# A nanobody against the strand surface of a BrnT family toxin

A surface built around β-strands poses a mixed chemical problem. Its aromatic and aliphatic side chains offer nonpolar contact, but the backbone and charged groups among them need polar partners if they are to be taken out of water. The site studied here, on a bacterial BrnT family toxin, combined strands with neighbouring loops and helices, and the binder was a 118-residue nanobody.

Target sequence: MKFVWDEHKNQINIKKHGVSFDEAKEVFDGSPLVYFDVDSSLNEDRYIAIGFSGARLLAVAFVNRDAGTTRIISARKALKSEEKRYGRGY

Starting nanobody: QVKLEESGGGLVQAGGSLRLSCAASGSTSDIFMVGWFRQAPGKEREFVADILLKPDMRYYADSVKGRFTIYRDNYKNTVYLQMNSLKPEDTAVYYCNARSKPGNEQYWGQGTQVTVSS

Residues were numbered sequentially along each chain, without an antibody numbering scheme. All structures and changes in binding came from computation, not experiment. In each round, replacements were made in the best design so far, called the template, and the variant was judged against it.

## The central strand and its surroundings

Round 1 introduced F32M+P55L+M57S, and predicted binding became much weaker. In the starting nanobody, Phe32 of CDR1 lay against the target's Tyr35, Phe36 and Tyr47. In CDR2, Pro55 met target Asn64, and Met57 reached target Met1 and Phe28. The variant could not be placed reliably. Giving up an aromatic ring and a long nonpolar side chain together was a plausible cause, though no single replacement could be blamed.

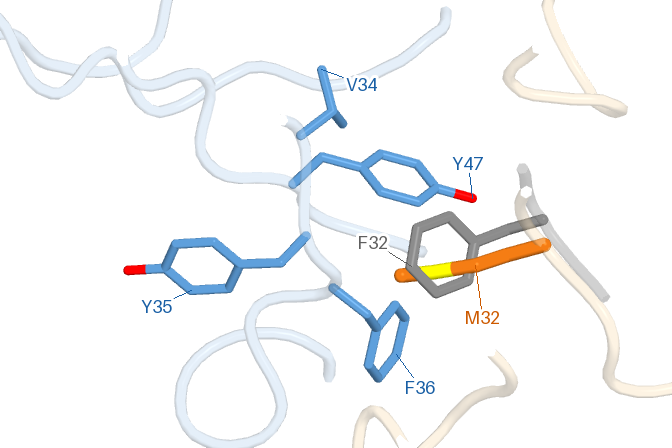
F32M beside target Val34, Tyr35, Phe36 and Tyr47, with the old side chain gray, the new one orange and target residues blue. These views use one predicted model apiece and draw its polar contacts as dashes; the discussion ignores those that don't recur across predictions.

With R99W+Q106M in round 2, the modelled interface deteriorated. Both positions lay in CDR3, where Arg99 had hydrogen-bonded to the backbone of target Val34 and Gln106 had rested on target Tyr90. Again no dependable pose emerged, so the effect of these less polar side chains could not be traced.

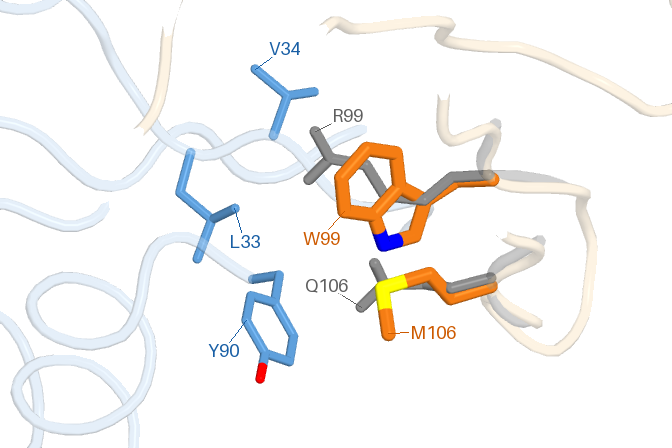
R99W+Q106M near target Leu33, Val34 and Tyr90.

Round 3, K54R+Y59F+N104H, left predicted binding about the same. The backbone hydrogen bond between binder Lys54 and target Asn64 gave way to a glancing contact by arginine. Phe59, in CDR2, traded the target's Ser31 for Phe28 and Val34 while keeping Pro32. In CDR3, His104 preserved the asparagine's contacts with target Tyr35 and Phe36, including the hydrogen bond to the Phe36 backbone. Gains and losses apparently balanced, and the template was kept.

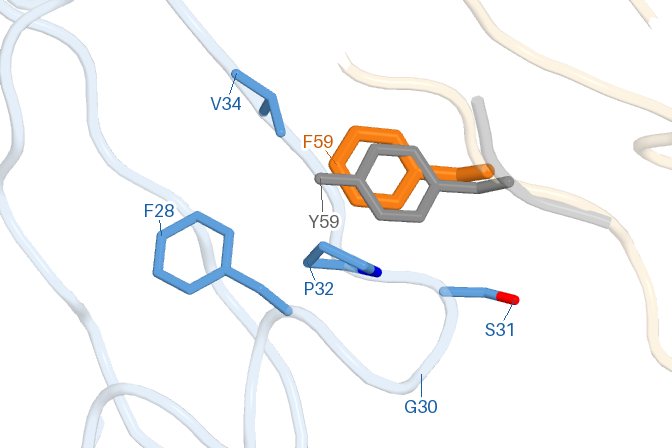
Y59F among target Phe28, Ser31, Pro32 and Val34.

M33W+N104L made predicted binding far weaker in round 4, and no trustworthy complex was obtained. Binder Met33, in CDR1, had touched target Val34, where tryptophan may have been too bulky. Leucine at binder position 104 also lacked a polar group to offer the backbone of target Phe36.

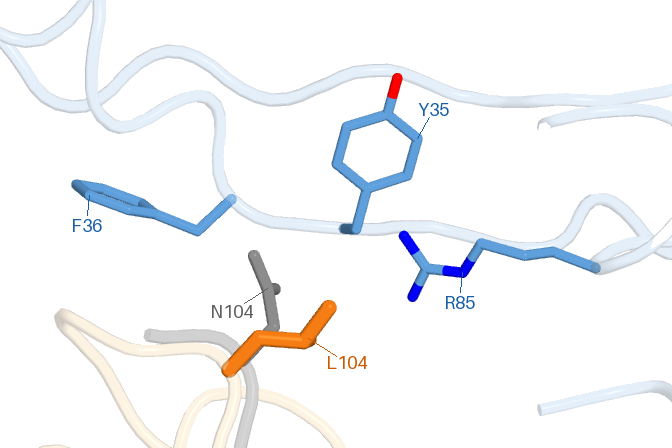
N104L laid onto the template's pose, near target Tyr35, Phe36 and Arg85.

After Y59R+K101R in round 5, the modelled interface was essentially no better or worse. Binder Arg59 left target Pro32, reached Leu33 and hydrogen-bonded to the backbone of Gly89. In CDR3, Arg101 retained the lysine's contact with target Phe36 and salt bridge to Asp45, and added a hydrogen bond to Tyr47. Nearby contacts were reshuffled, and the extra hydrogen bonds brought no net gain. The starting design remained the template.

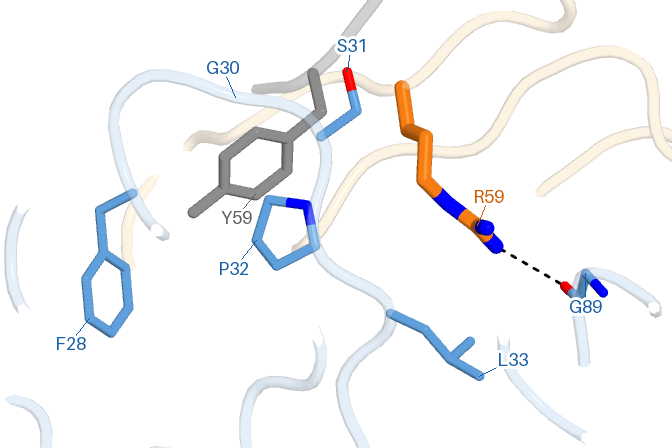
Y59R near target Ser31, Pro32, Leu33 and Gly89.

## The CDR2 face and its neighbours

Round 6 combined P55I+Y59H+Q106N, and the modelled interface improved greatly. Each new residue kept its predecessor's partners: Ile55 met target Asn64, His59 met target Ser31 and Pro32, and Asn106 met target Tyr90. The contacts therefore did not explain the gain. Isoleucine might have freed the loop from proline's constraint, or the smaller polar residues might have fitted more closely. All three replacements entered the template.

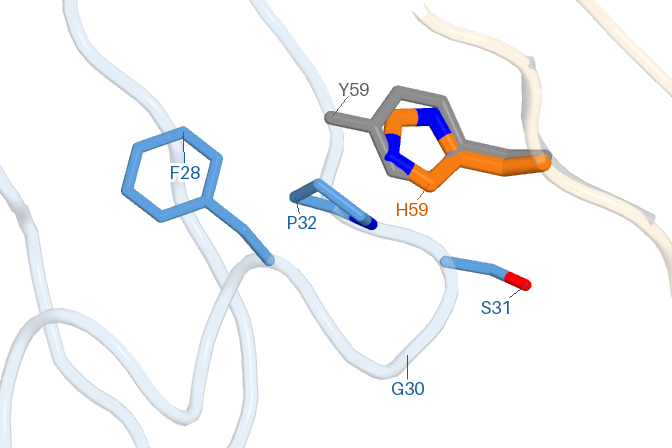
Y59H beside target Phe28, Ser31 and Pro32.

Predicted binding grew stronger with M33S+L52I in round 7. Binder Ser33 gave up the methionine's contact with target Val34, while Ile52, in CDR2, turned to that valine from the leucine's former partner, Phe62. The binder's Ile55 and Met57 now covered Phe62 instead. The nonpolar side chains seemed to have shared out the surface more effectively, and the pair was carried forward.

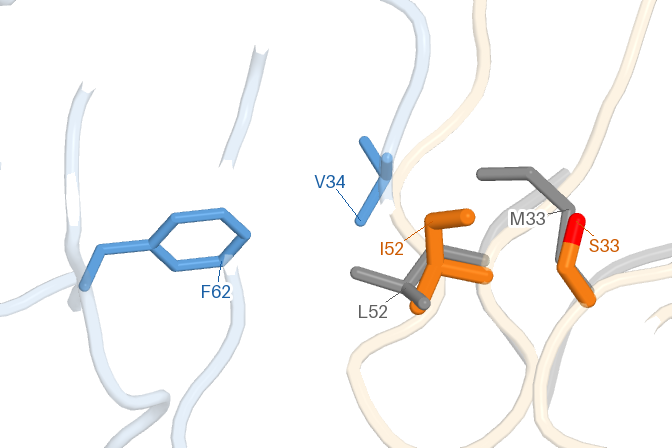
M33S+L52I with target Val34 and Phe62.

In round 8, I52T+K101I+N104D caused a large deterioration of the modelled interface. Binder Thr52 lost target Val34 and only grazed Phe36 and Tyr47. Ile101 still touched target Phe36 but could not pair with Asp45. Asp104 moved to target Val38, abandoning Tyr35 and the hydrogen bond to Phe36. Nonpolar and polar contacts were lost together, so their costs could not be separated.

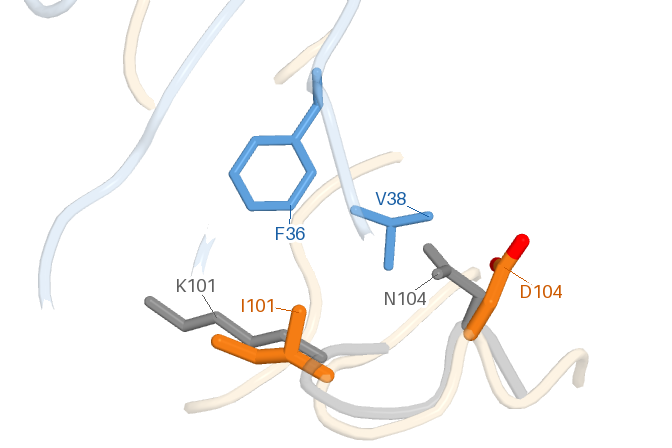
K101I+N104D near target Phe36 and Val38, with the old binder laid onto the new pose.

Round 9 tested M57Y alone, and predicted binding was much weaker. The binder's methionine had spanned target Met1, Phe28 and Phe62, whereas tyrosine missed Phe62. A flexible, unbranched chain could presumably follow this nonpolar patch in a way that a rigid ring could not.

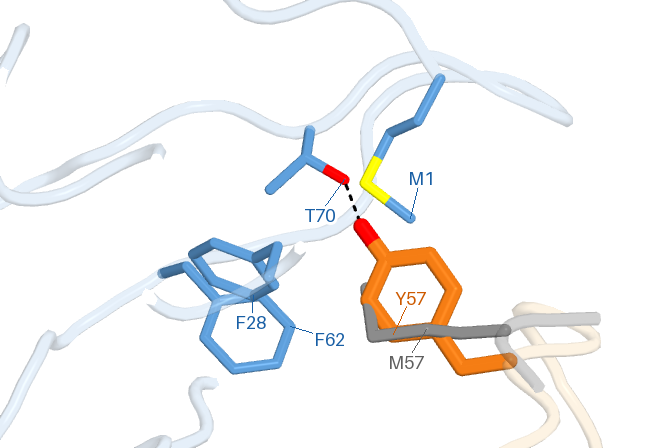
M57Y among target Met1, Phe28 and Phe62.

The modelled interface deteriorated sharply with M57L+K101L+P102L in round 10. Binder Leu57 kept target Met1 and Phe62 but lost Phe28, and Leu101 forfeited the salt bridge to target Asp45. Binder Pro102, in CDR3, had lain against target Phe36 and Val38, but its leucine replacement found no lasting partner. Leucine's hydrophobicity was apparently not enough to reproduce the earlier fit.

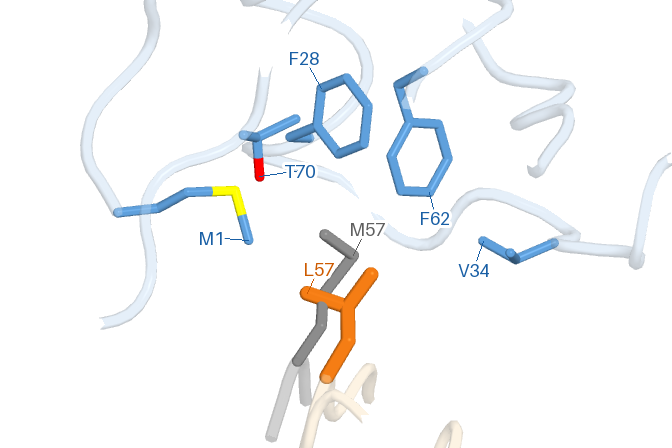
M57L near target Met1, Phe28, Val34 and Phe62.

## The aromatic patches and the strand backbone

Round 11 brought F32H+K54S+R99Y and far weaker predicted binding. In the template, binder Phe32 sat in the aromatic cluster around target Phe36, and Lys54 now formed a salt bridge with target Asp45. Arg99 touched target Tyr35 and Tyr90 while hydrogen-bonding to the Val34 backbone. With all three changed, the variant's position on the target was too uncertain to interpret.

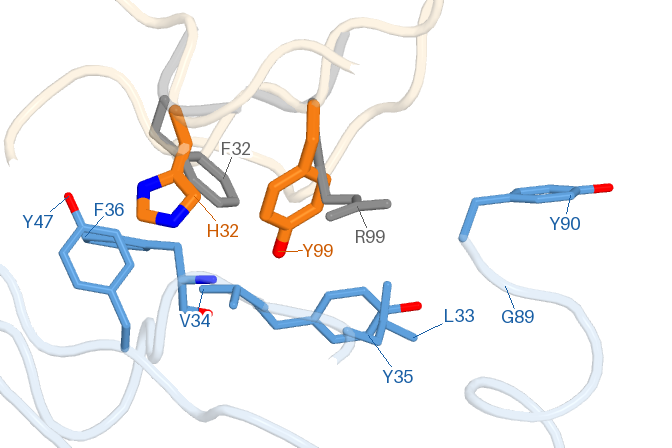
F32H+R99Y laid onto the template's pose, near target Val34, Tyr35, Phe36, Tyr47 and Tyr90.

F32H by itself, in round 12, also weakened predicted binding greatly. Histidine retained target Phe36 but lost Tyr35 and Tyr47. The nanobody shifted, drawing its Met57 away from target Met1 and Phe28. The smaller, more polar ring was probably a poor match for the cluster, and the distant losses suggested that Phe32 helped orient the whole binder.

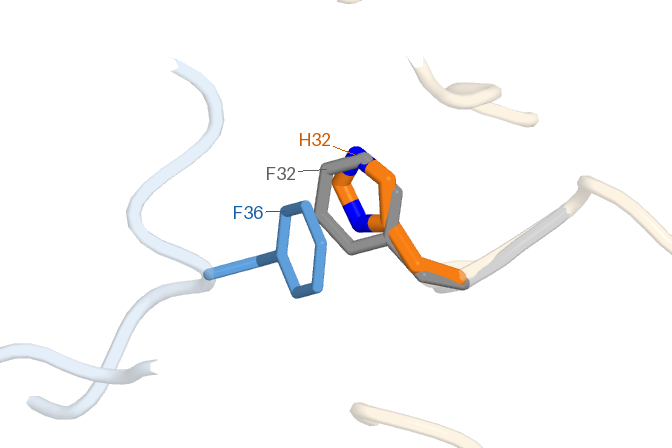
F32H beside target Phe36, with the old binder laid onto the new pose.

Round 13, R99W+P102V+N104V, produced a marked deterioration of the modelled interface. Binder Trp99 kept target Tyr90 but lost Tyr35 and the hydrogen bond to Val34. Neither new valine stayed in contact, so the hydrogen bond from binder position 104 to target Phe36 vanished too. The more hydrophobic CDR3 had lost its polar hold on the strand, a likely reason for the result.

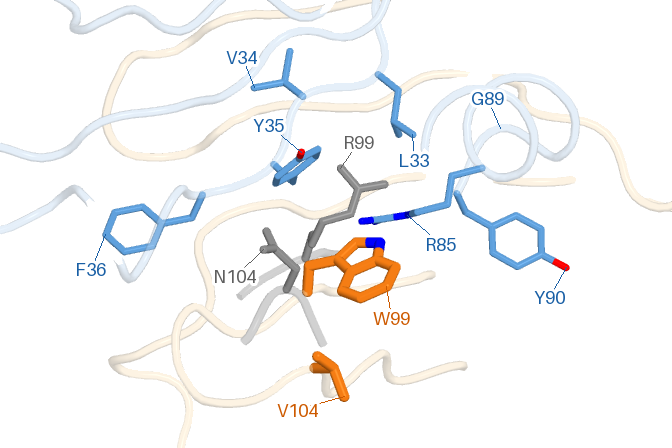
R99W+N104V along target Val34, Tyr35, Phe36 and Tyr90.

Predicted binding was far weaker with F32L+N104L in round 14. Like histidine before it, leucine at binder position 32 reached only Phe36 of the target's aromatic cluster. Leu104 touched target Phe36 and Val38 without the backbone hydrogen bond. The pose shifted, and binder Met57 again left target Met1 and Phe28. This fitted a need for phenylalanine's broad face, although the second replacement clouded the comparison.

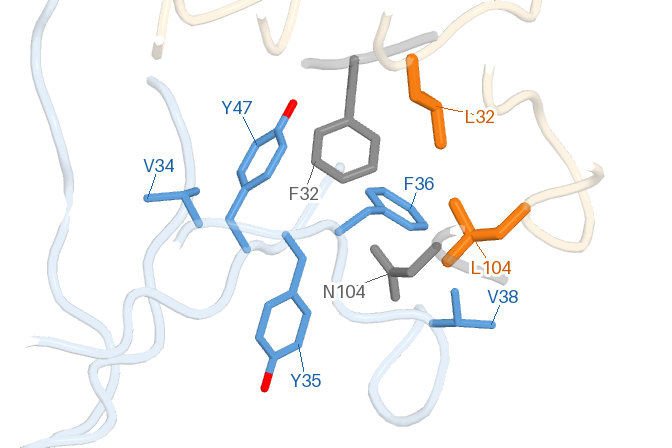
F32L+N104L near target Tyr35, Phe36, Val38 and Tyr47.

When round 15 introduced R99T alone, the modelled interface deteriorated greatly. The binder's arginine had hydrogen-bonded to the target's Val34 backbone and touched Tyr35 and Tyr90, whereas threonine held none of them. Its hydroxyl could donate a hydrogen bond, but the side chain was presumably too short to deliver it.

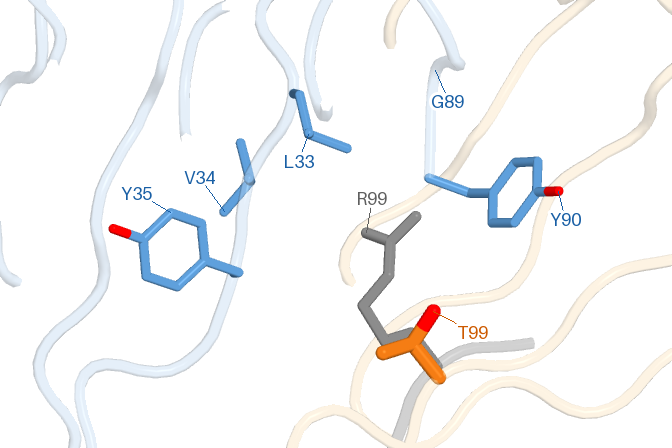
R99T near target Val34, Tyr35 and Tyr90.

M57T, in round 16, gave much weaker predicted binding. Threonine touched target Val34 in place of Met1, Phe28 and Phe62. The nanobody moved, and its Phe32 lost target Tyr35 and Tyr47. This mirrored round 12 and suggested that binder positions 32 and 57 held the pose jointly. Neither a short polar residue nor a large ring had matched methionine's flexible reach.

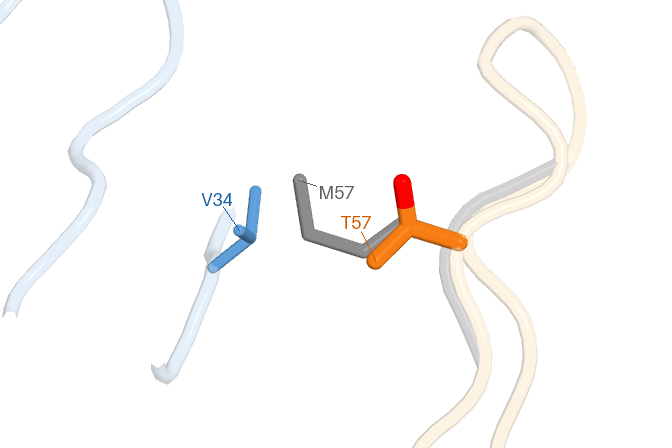
M57T beside target Val34, with the old binder laid onto the new pose.

## CDR3 and the target's C-terminal region

Round 17 introduced P102R, and the modelled interface improved. Where proline had met target Phe36 and Val38, arginine only brushed Val38. Binder His59 gained target Val34, but Phe32 lost target Tyr47, Arg99 lost target Tyr35, and Lys101 lost its salt bridge to target Asp45. These contacts did not account for the gain, which might have reflected a looser loop or a better-solvated edge. Arg102 joined the template.

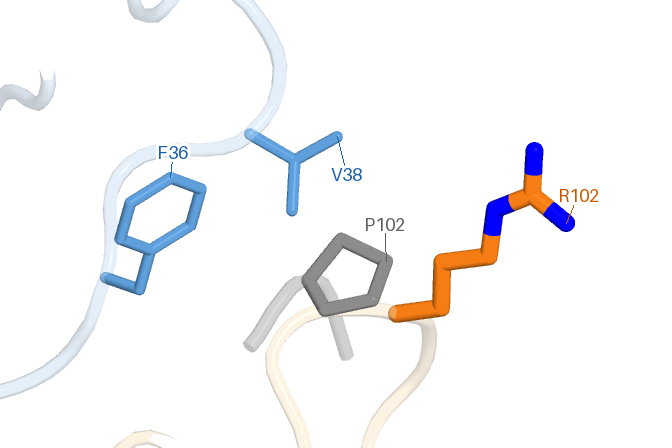
P102R near target Phe36 and Val38.

With N106K in round 18, predicted binding became far weaker. The binder's asparagine had rested against target Tyr90, which lysine scarcely reached, and framework Phe37 lost target Gly89 amid other rearrangements. A neutral amide seemed to suit this position better than a long cation, perhaps because the site already held the target's Arg85 and Arg88.

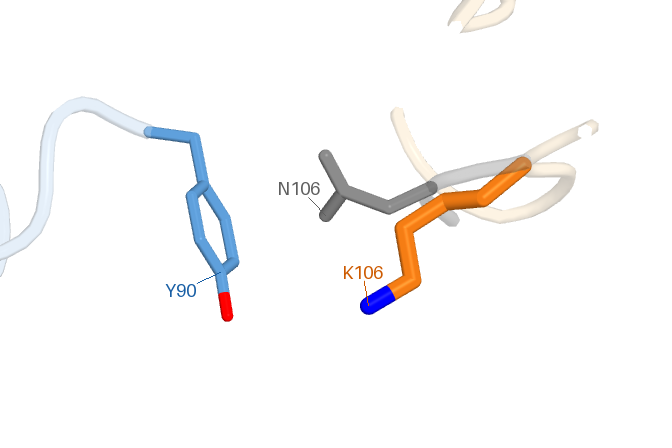
N106K beside target Tyr90.

Round 19 made the replacement R99L, and the modelled interface deteriorated substantially. Leucine removed a close approach of like charges between binder Arg99 and target Arg85, and it touched target Tyr35. Binder Lys101 even regained its salt bridge. Yet the hydrogen bond to the target's Val34 backbone and the contact with Tyr90 were lost. As with threonine, the inference was that arginine's reach and hydrogen bonding were hard to replace, here outweighing any repulsion.

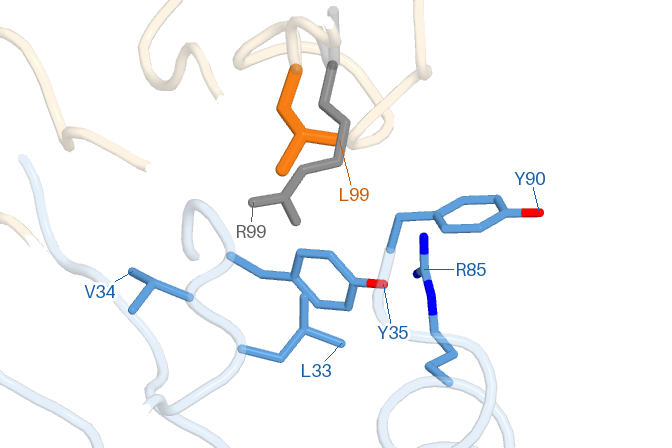
R99L near target Val34, Tyr35, Arg85 and Tyr90.

## The whole interface

The best design was the template from round 17, carrying M33S+L52I+P55I+Y59H+P102R+Q106N. Its interface was modelled with confidence, and its predicted binding was far stronger than that of the starting nanobody.

Final nanobody: QVKLEESGGGLVQAGGSLRLSCAASGSTSDIFSVGWFRQAPGKEREFVADIILKIDMRHYADSVKGRFTIYRDNYKNTVYLQMNSLKPEDTAVYYCNARSKRGNENYWGQGTQVTVSS

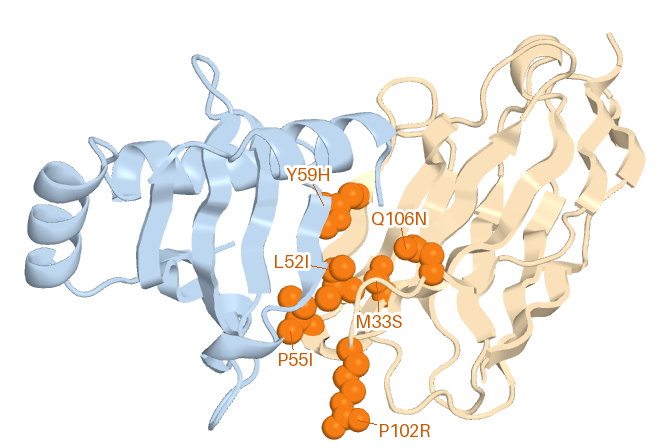
The final complex, with the target pale blue, the binder pale orange and side chains that differ from the start as orange spheres.

The predictions favored a binder with phenylalanine at position 32 against target Tyr35 and Phe36, and methionine at 57 across target Met1, Phe28 and Phe62. They also favored arginine at 99 to reach the target's Val34 backbone, and a small neutral amide at 106 beside target Tyr90. Single replacements supported each of these choices, as they did arginine over proline at the binder's peripheral position 102.

Other preferences rested on combined changes: serine at binder position 33, isoleucines at 52 and 55 over the target's Val34, Tyr47 and Phe62, and histidine at 59 by its Ser31 and Pro32. The binder's Lys54 supplied a salt bridge to target Asp45, its Tyr60 a backbone hydrogen bond to target Ser31, and its framework Phe37 and Trp108 covered target Tyr90.

The predictions argued against smaller or more polar residues at binder position 32, short or rigid ones at 57, loss of the long hydrogen-bond donor at 99, and lysine at 106. Combinations that put aliphatic residues at 101 or 104 also fared poorly. Overall, they favored closely fitted nonpolar side chains, with polar groups retained wherever the target exposed backbone or charge.